Designing a nanobody against a Niallia antibiotic biosynthesis monooxygenase

Target, antibiotic biosynthesis monooxygenase from Niallia: MIIQLVENTVKPGKKEEYIKNAKEFCKANKENVDGCLGAYVLTDSEKEDSVYIVNVWESQERMGSEKAGGIFLKHKASLKPYFVKNETTLLELV

Starting nanobody, numbered sequentially rather than by an antibody scheme: QVQLVESGGGLVQVGGSLRLSCVVSGSVDGEYPMGWYRQAPGKRREMVADISYGGTAKYAGSVKGRFTISRDNAKKTSYLQMNNVKPEDTGVYYCRLVGWVLYWGQGTQVTVSS

A model of the two together, with the target as the first chain:
């Protein structure tokens, strides 16, 4: 089980719109991609401009599927304009 | 569109050294981990080494102390230095990048001969 953790630093004043679009992306992953075990949008009470998108994958193979790639491509335009930077971490459940 | 291109594979004698490179072409947003995986004939692809964007490395037990992963973020390149190679290191070596999606290279063959 693999956790894709993406920390996004969002543009000032765009956090609510980013969260709305991120929830649509997460819902699309959970509903349409086999091997997506969960998808969540998180905030950090101490980093006002941070929004986390967390995807839980059964495996790297599932994360790398054509379906997963297609869902991201559909939502890319709704996410990209709102963040300043992001960082991806891949974690394994032990 | 993003592509990963491996180079540096080939024939190497037992106990020898080889350096693999993986160049990222295209635009990848954000800060992303990279890694090297390998696949021997008839076996599953296995992790060899991973490196965070900031340079923190992780290795499979079978290669610790012999292989070193590094990266040059300005060149969008990851390196795998393979030292003291063994016959069991033979296989196709794949570069992997984790962004919003998962990218794999086409692979480069490493063959360890006695």
């Amino acid at each position: 089980m693999i956790i894709q953790l993406v920390e996004n630093t969002v543009k000032p004043g765009k956090k609510e719109e980013y969260i709305k679009n991120a929830k649509e992306f997460c819902k699309a992953n959970k509903e349409n991609v086999d091997g997506c075990l969960g998808a969540y949008v998180l905030t950090d009470s101490e980093k006002e401009d941070s929004v986390y998108i967390v995807n839980v994958w059964e495996s790297q193979e599932r994360m790398g599927s054509e379906k997963a790639g297609g869902i991201f491509l559909k939502h890319k335009a709704s996410l990209k304009p709102y963040f300043v930077k992001n960082e991806t971490t891949l974690l394994e459940l032990v | 569109q993003v592509q990963l291109v491996e180079s540096g594979g080939g024939l190497v004698q037992v106990g020898g050294s080889l350096r693999l490179s993986c160049v990222v072409s295209g635009s990848v947003d954000g800060e992303y981990p990279m890694g090297w995986y390998r696949q021997a004939p008839g076996k599953r692809r296995e992790m060899v080494a991973d490196i965070s964007y900031g340079g923190t490395a992780k290795y499979a037990g079978s290669v610790k102390g012999r292989f070193t992963i590094s990266r040059d973020n300005a060149k969008k390149t990851s390196y795998l230095q393979m030292n003291n190679v063994k016959p069991e290191d033979t296989g196709v070596y794949y570069c992997r990048l984790v962004g919003w999606v998962l990218y794999w290279g086409q692979g480069t063959q490493v063959t360890v001969s006695s």

All structures and binding effects here are computed predictions, not measurements.

1. The first swap is R96Y, in the binder's CDR3, where the arginine hydrogen-bonds to target Q60. The predicted binding call is a loss against the starting design, which remains the baseline. The model cannot place the variant with confidence, so its contacts are unknown. A rigid tyrosine ring probably cannot reach Q60 the way the long, flexible arginine does.

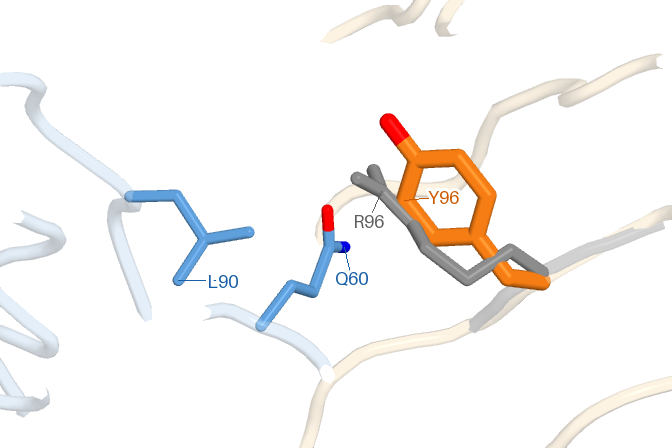
R96Y near target Q60 and L90, with the old side chain gray, the new one orange and the target's residues blue. Each close-up shows one of several predicted models, with close polar atoms joined by dashes; a bond that most other predictions lack is treated as absent in the text.

2. G99I adds a side chain to a CDR3 glycine whose backbone hydrogen-bonds to target Q4. Modeling suggests that the binder loses a great deal of affinity, and the swap is dropped. No reliable pose emerges. Isoleucine branches right beside the backbone, which may prevent the loop from taking the shape that presents this bond.

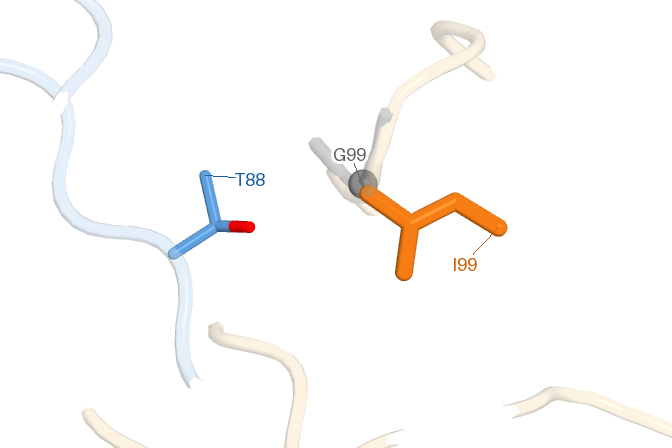
G99I, shown with target T88.

3. L102A shortens a CDR3 leucine that rests against target Q60 and G64. The swap is predicted to leave binding about the same, so the baseline keeps leucine. The alanine only grazes target M63 and G64, while binder P33 picks up target L90 and binder W100 picks up target N8. Either the leucine contributes little or these new contacts make up for it.

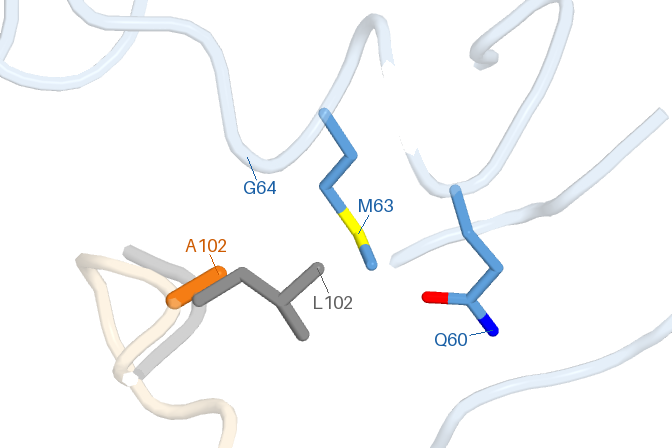
L102A beside target Q60, M63 and G64.

4. G30R replaces a CDR1 glycine that just brushes target N86. Its predicted status is affinity sharply diminished versus the baseline, and the glycine stays. The complex is too uncertain to read contacts from. Since the glycine offers so little direct contact, its value may lie in its small size or in the backbone shapes it allows.

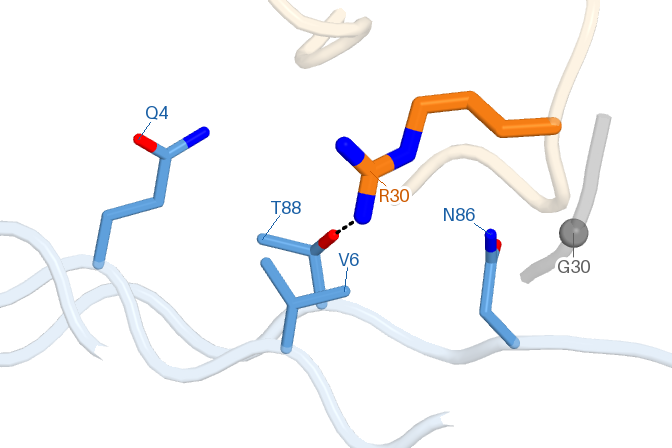
G30R with target Q4, V6, N86 and T88.

5. W100R changes a CDR3 tryptophan that lies against target V6, F25, I53 and F72 and makes a backbone hydrogen bond to target Q4. The computed call is a large loss, and the baseline is unchanged. The model finds no convincing bound arrangement. The four residues around the ring form a hydrophobic pocket, so arginine would likely give up broad packing while burying a charge with no partner.

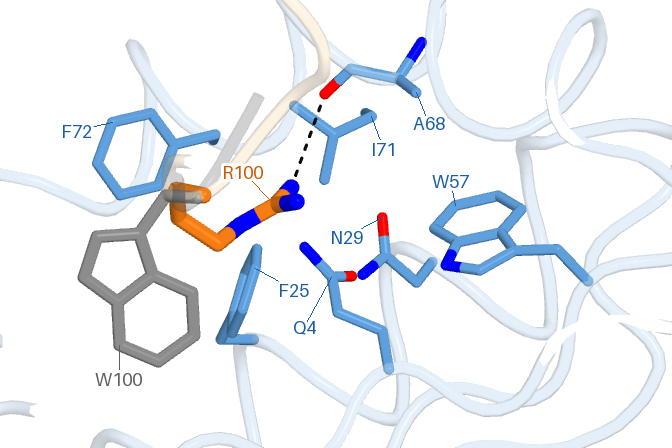
W100R among target Q4, F25, N29, W57, A68, I71 and F72.

6. E31L alters a CDR1 glutamate that makes backbone-to-backbone hydrogen bonds with target N86 and T88 and lies against target E87, a like charge. Modeling suggests that the binder roughly retains its affinity, and the swap is not kept. Leucine preserves the backbone bonds and the E87 contact without the repulsion. Elsewhere, binder D29 gains target F83 and binder V98 loses target M63. Removing the negative charge is apparently not enough for a gain.

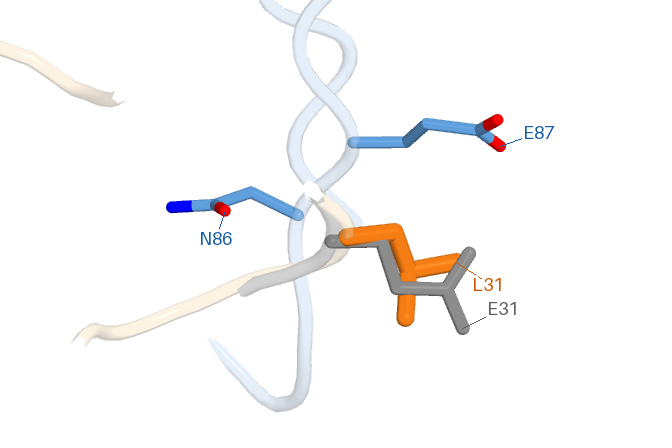
E31L next to target N86 and E87.

7. V101P puts proline in place of a CDR3 valine that touches target F72. The swap is predicted to weaken binding severely, so valine stays. There is no trustworthy pose to inspect. Proline restricts the backbone and removes its amide hydrogen, which could distort the loop right beside binder W100.

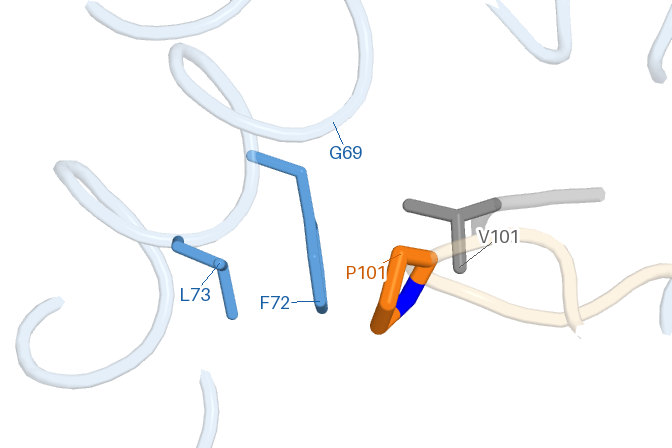
V101P with target G69, F72 and L73.

8. G99N returns to the CDR3 glycine whose backbone bonds to target Q4. Its predicted status is affinity improved, and this design becomes the baseline. Asparagine keeps the same hydrogen bond and adds no new contact, so the contacts do not explain the gain. One possibility is that asparagine, which adopts glycine-like backbone angles far more readily than isoleucine does, steadies the loop in a useful shape.

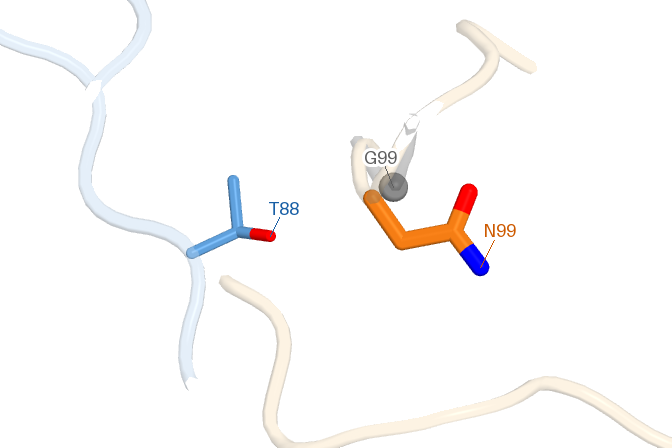
G99N, shown with target T88.

9. E31R reverses the charge of the CDR1 glutamate that sits against target E87 and pairs its backbone with target N86 and T88. The predicted binding call is a gain, and R31 joins N99 in the baseline. The backbone bonds and the packing against E87 persist, but the neighboring charges are now opposite. Since neutral leucine made little difference, attraction to E87 is the likely source of the benefit.

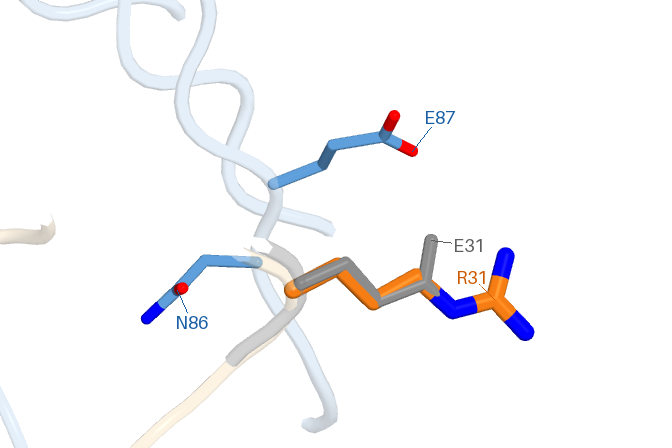
E31R next to target N86 and E87.

10. V101Y places a large aromatic side chain where the CDR3 valine meets target F72. Modeling suggests a steep drop in affinity, and the swap is discarded. Tyrosine touches both G69 and F72 of the target, and binder D29 gains a contact with target F83. These added contacts do not account for the loss. The rigid ring or its hydroxyl may fit poorly against this helical surface.

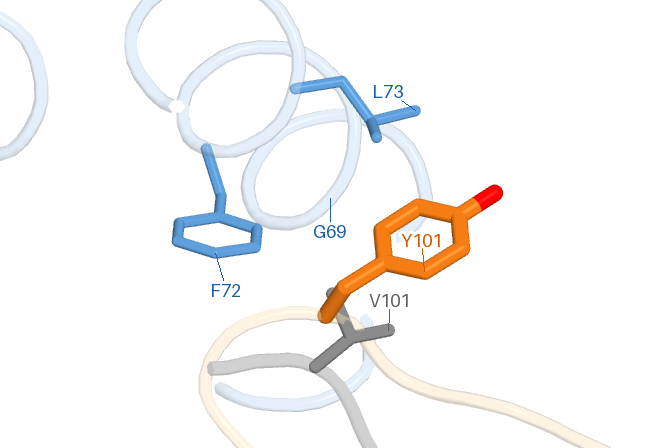
V101Y with target G69, F72 and L73.

11. G30A adds just a methyl group to the CDR1 glycine that skims target N86. The swap is predicted to weaken binding greatly, and the baseline stands. The model gives no dependable pose. With alanine faring as arginine did, charge and length are unlikely to be the main problem. The loop probably needs a backbone conformation, or a close approach, that only glycine allows.

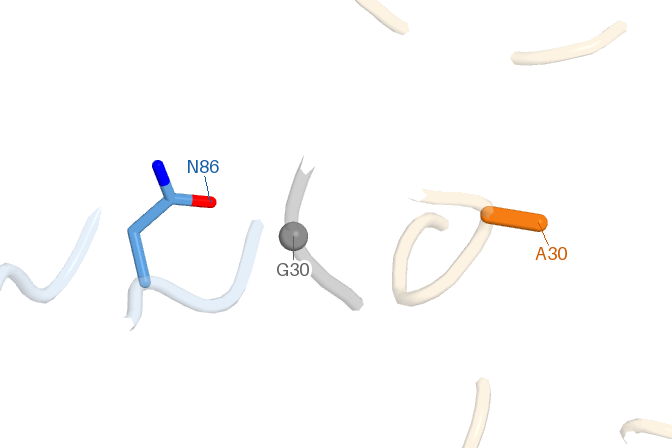
G30A laid onto the earlier design's pose, near target N86.

12. R31D makes position 31 acidic again, replacing the arginine that lies against target E87 and bonds through its backbone to target N86 and T88. Its predicted status is affinity diminished, so arginine is retained. Aspartate holds the backbone bonds and still touches E87, but it brings two negative charges together. This supports the inference that the backbone anchors the position while side-chain charge tunes it.

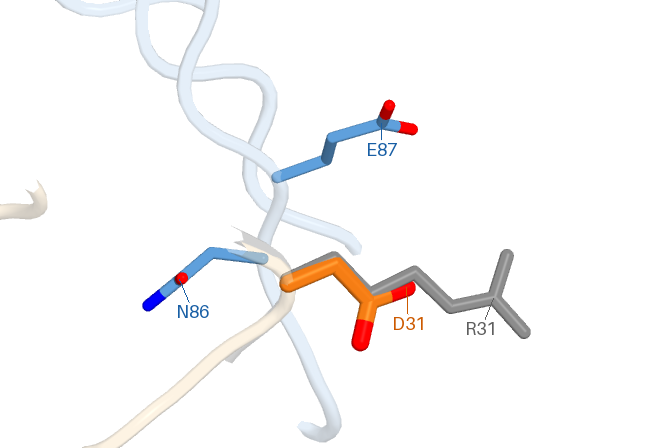
R31D next to target N86 and E87.

13. V98F enlarges a CDR3 valine that nestles against target M63 and L90. The computed call is a heavy loss, and the baseline keeps valine. The variant cannot be positioned reliably on the target. Phenylalanine matches the hydrophobic character of these neighbors, so the likelier problem is too little room for its ring.

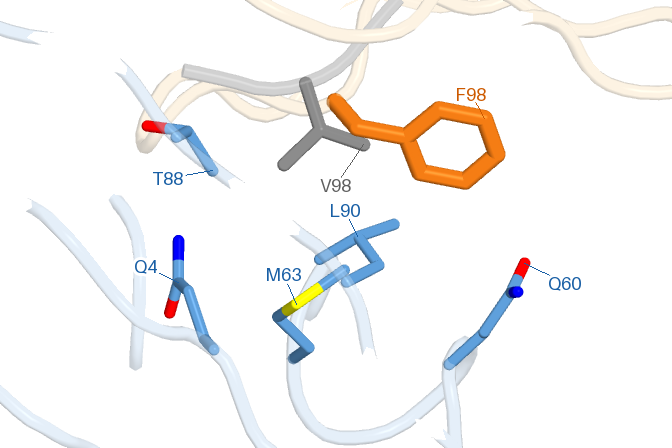
V98F among target Q4, Q60, M63, T88 and L90.

14. V98I lengthens the same valine, in contact with target M63 and L90, by a single carbon. Modeling suggests that the binder loses much of its affinity, so this swap is also set aside. Isoleucine still meets L90 but no longer packs against M63. Together with the phenylalanine result, this points to a tightly sized site where even a conservative enlargement upsets the fit.

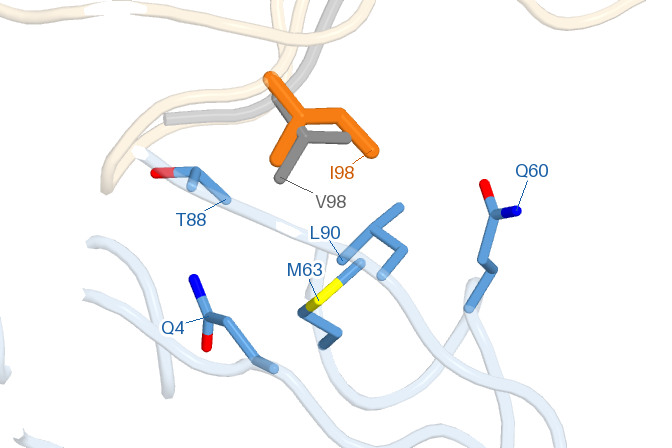
V98I among target Q4, Q60, M63, T88 and L90.

15. R31Y exchanges the CDR1 arginine, with its target E87 contact and backbone bonds to target N86 and T88, for a neutral aromatic residue. The swap is predicted to weaken binding, and R31 remains. Tyrosine keeps all those contacts and also leans on target K85. The extra packing apparently cannot replace a positive charge beside E87.

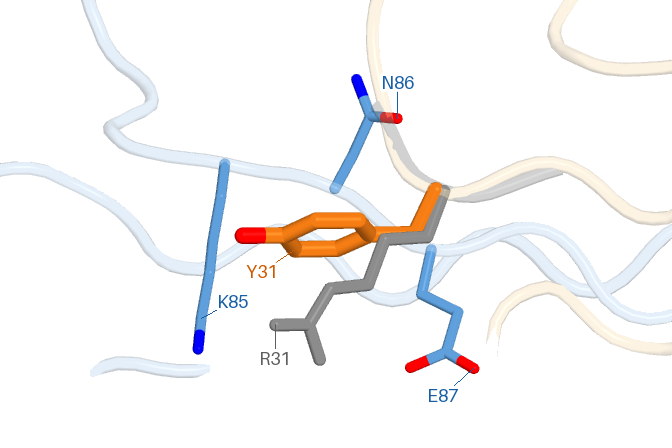
R31Y beside target K85, N86 and E87.

16. R96D substitutes a short acid for the CDR3 arginine that hydrogen-bonds to target Q60. Its predicted status is affinity greatly diminished, and the baseline holds. No pose is secure enough to interpret. Aspartate probably falls short of Q60, and it also reverses the charge. Along with tyrosine, it suggests that being able to hydrogen-bond is not sufficient here without arginine's reach or charge.

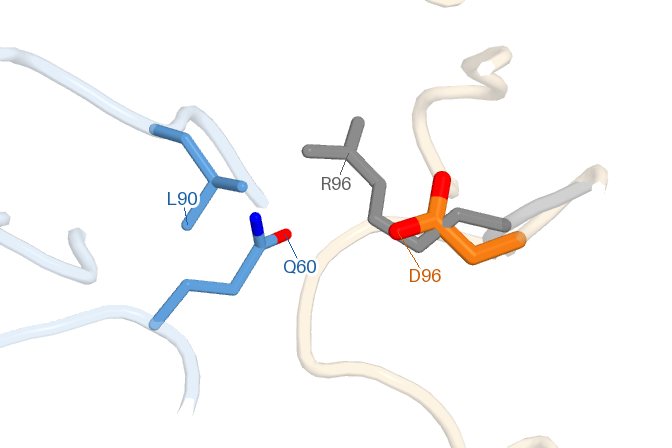
R96D laid onto the earlier design's pose, near target Q60 and L90.

17. V101L extends the CDR3 valine that contacts target F72 while keeping it aliphatic. The predicted binding call is a gain, and the baseline now carries R31, N99 and L101. Leucine packs against both G69 and F72 of the target. Tyrosine reached the same two residues and fared much worse, so the way they are touched seems to matter. A flexible, medium-sized side chain may settle against the helix without tyrosine's bulk or proline's backbone constraint.

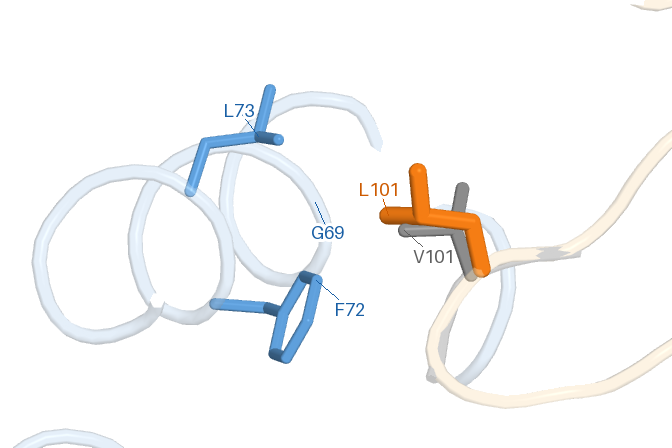
V101L with target G69, F72 and L73.

18. D29T changes a CDR1 aspartate that formed a salt bridge with target K80 in the starting design but only brushes target N86 in the current baseline. Modeling suggests that affinity is essentially retained, and the swap is not adopted. Threonine makes the same faint contact. The position now appears to sit at the edge of the interface, where the lost charge matters little.

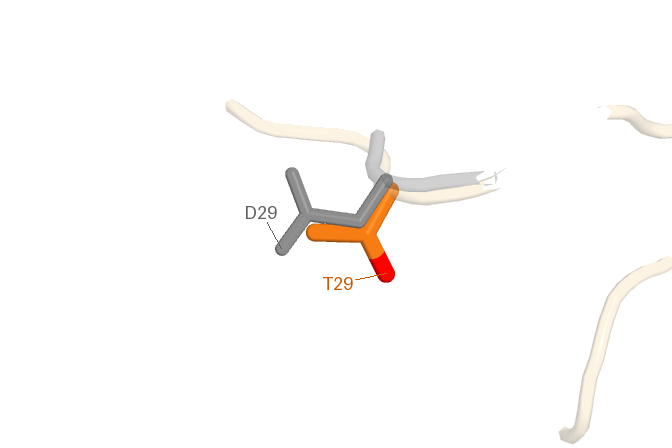
D29T, with no target residue close enough to be drawn.

19. P33I replaces a CDR1 proline that rests on target T88 and L90 in the baseline. The swap is predicted to weaken binding, so proline stays. Isoleucine keeps both contacts and adds target T89, so lost packing does not explain the result. Proline's rigidity may help hold CDR1 in position against the target strand.

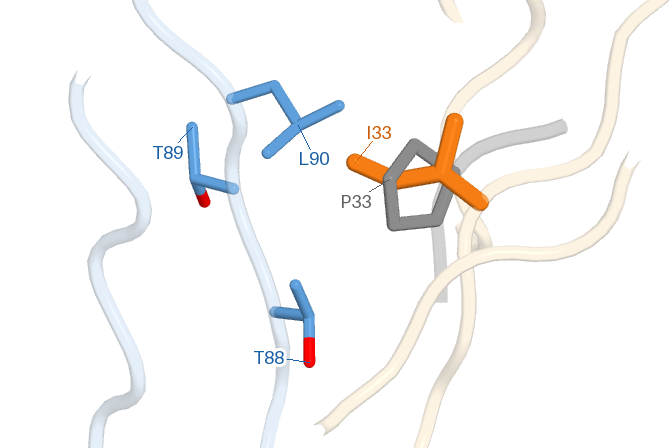
P33I against target T88, T89 and L90.

The best design overall is design 17, which combines E31R, G99N and V101L. It has a confidently modeled interface and is predicted to bind far better than the starting nanobody.

Final sequence: QVQLVESGGGLVQVGGSLRLSCVVSGSVDGRYPMGWYRQAPGKRREMVADISYGGTAKYAGSVKGRFTISRDNAKKTSYLQMNNVKPEDTGVYYCRLVNWLLYWGQGTQVTVSS

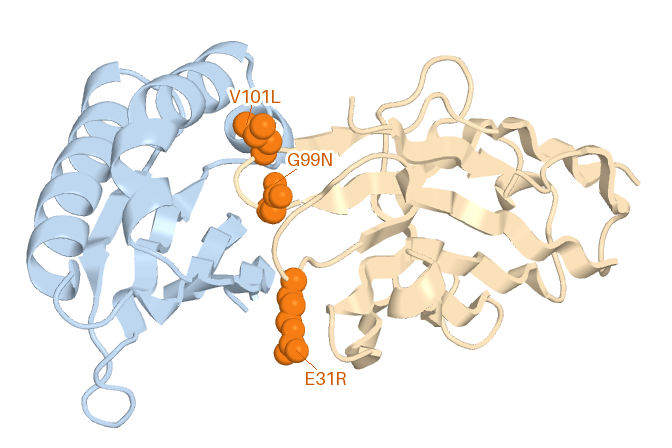
The whole final complex, with the target pale blue, the binder pale orange and the side chains that differ from the start as orange spheres.

The predictions favor a CDR3 that fits the target's hydrophobic surface closely. Binder W100 fills the pocket of target V6, F25, I53 and F72, where arginine is strongly disfavored. Binder position 98 wants valine against target M63 and L90, and neither larger residue tried suits it. Position 101 prefers leucine against target G69 and F72, with proline and tyrosine to be avoided. At position 99, whose backbone bonds to target Q4, asparagine is favored over glycine, and isoleucine is a poor choice.

In CDR1, the predictions favor a positive charge at binder position 31. In the final model, R31 forms a salt bridge with target E87 while its backbone pairs with target N86 and T88. Acidic and neutral residues do less well. Binder G30 and P33 are best kept, probably for the loop shape they support.

Around target Q60, the predictions favor keeping binder R96 as a hydrogen-bond partner. Binder Y37 also bonds to Q60 and binder W104 packs against it, while K58 in CDR2 forms a salt bridge with target E92, though these three are untested. Binder positions 29 and 102 tolerate the swaps tried. Above all, avoid adding bulk simply to touch more of the target: the modeled gains here appear to come from matching charge, size and backbone shape.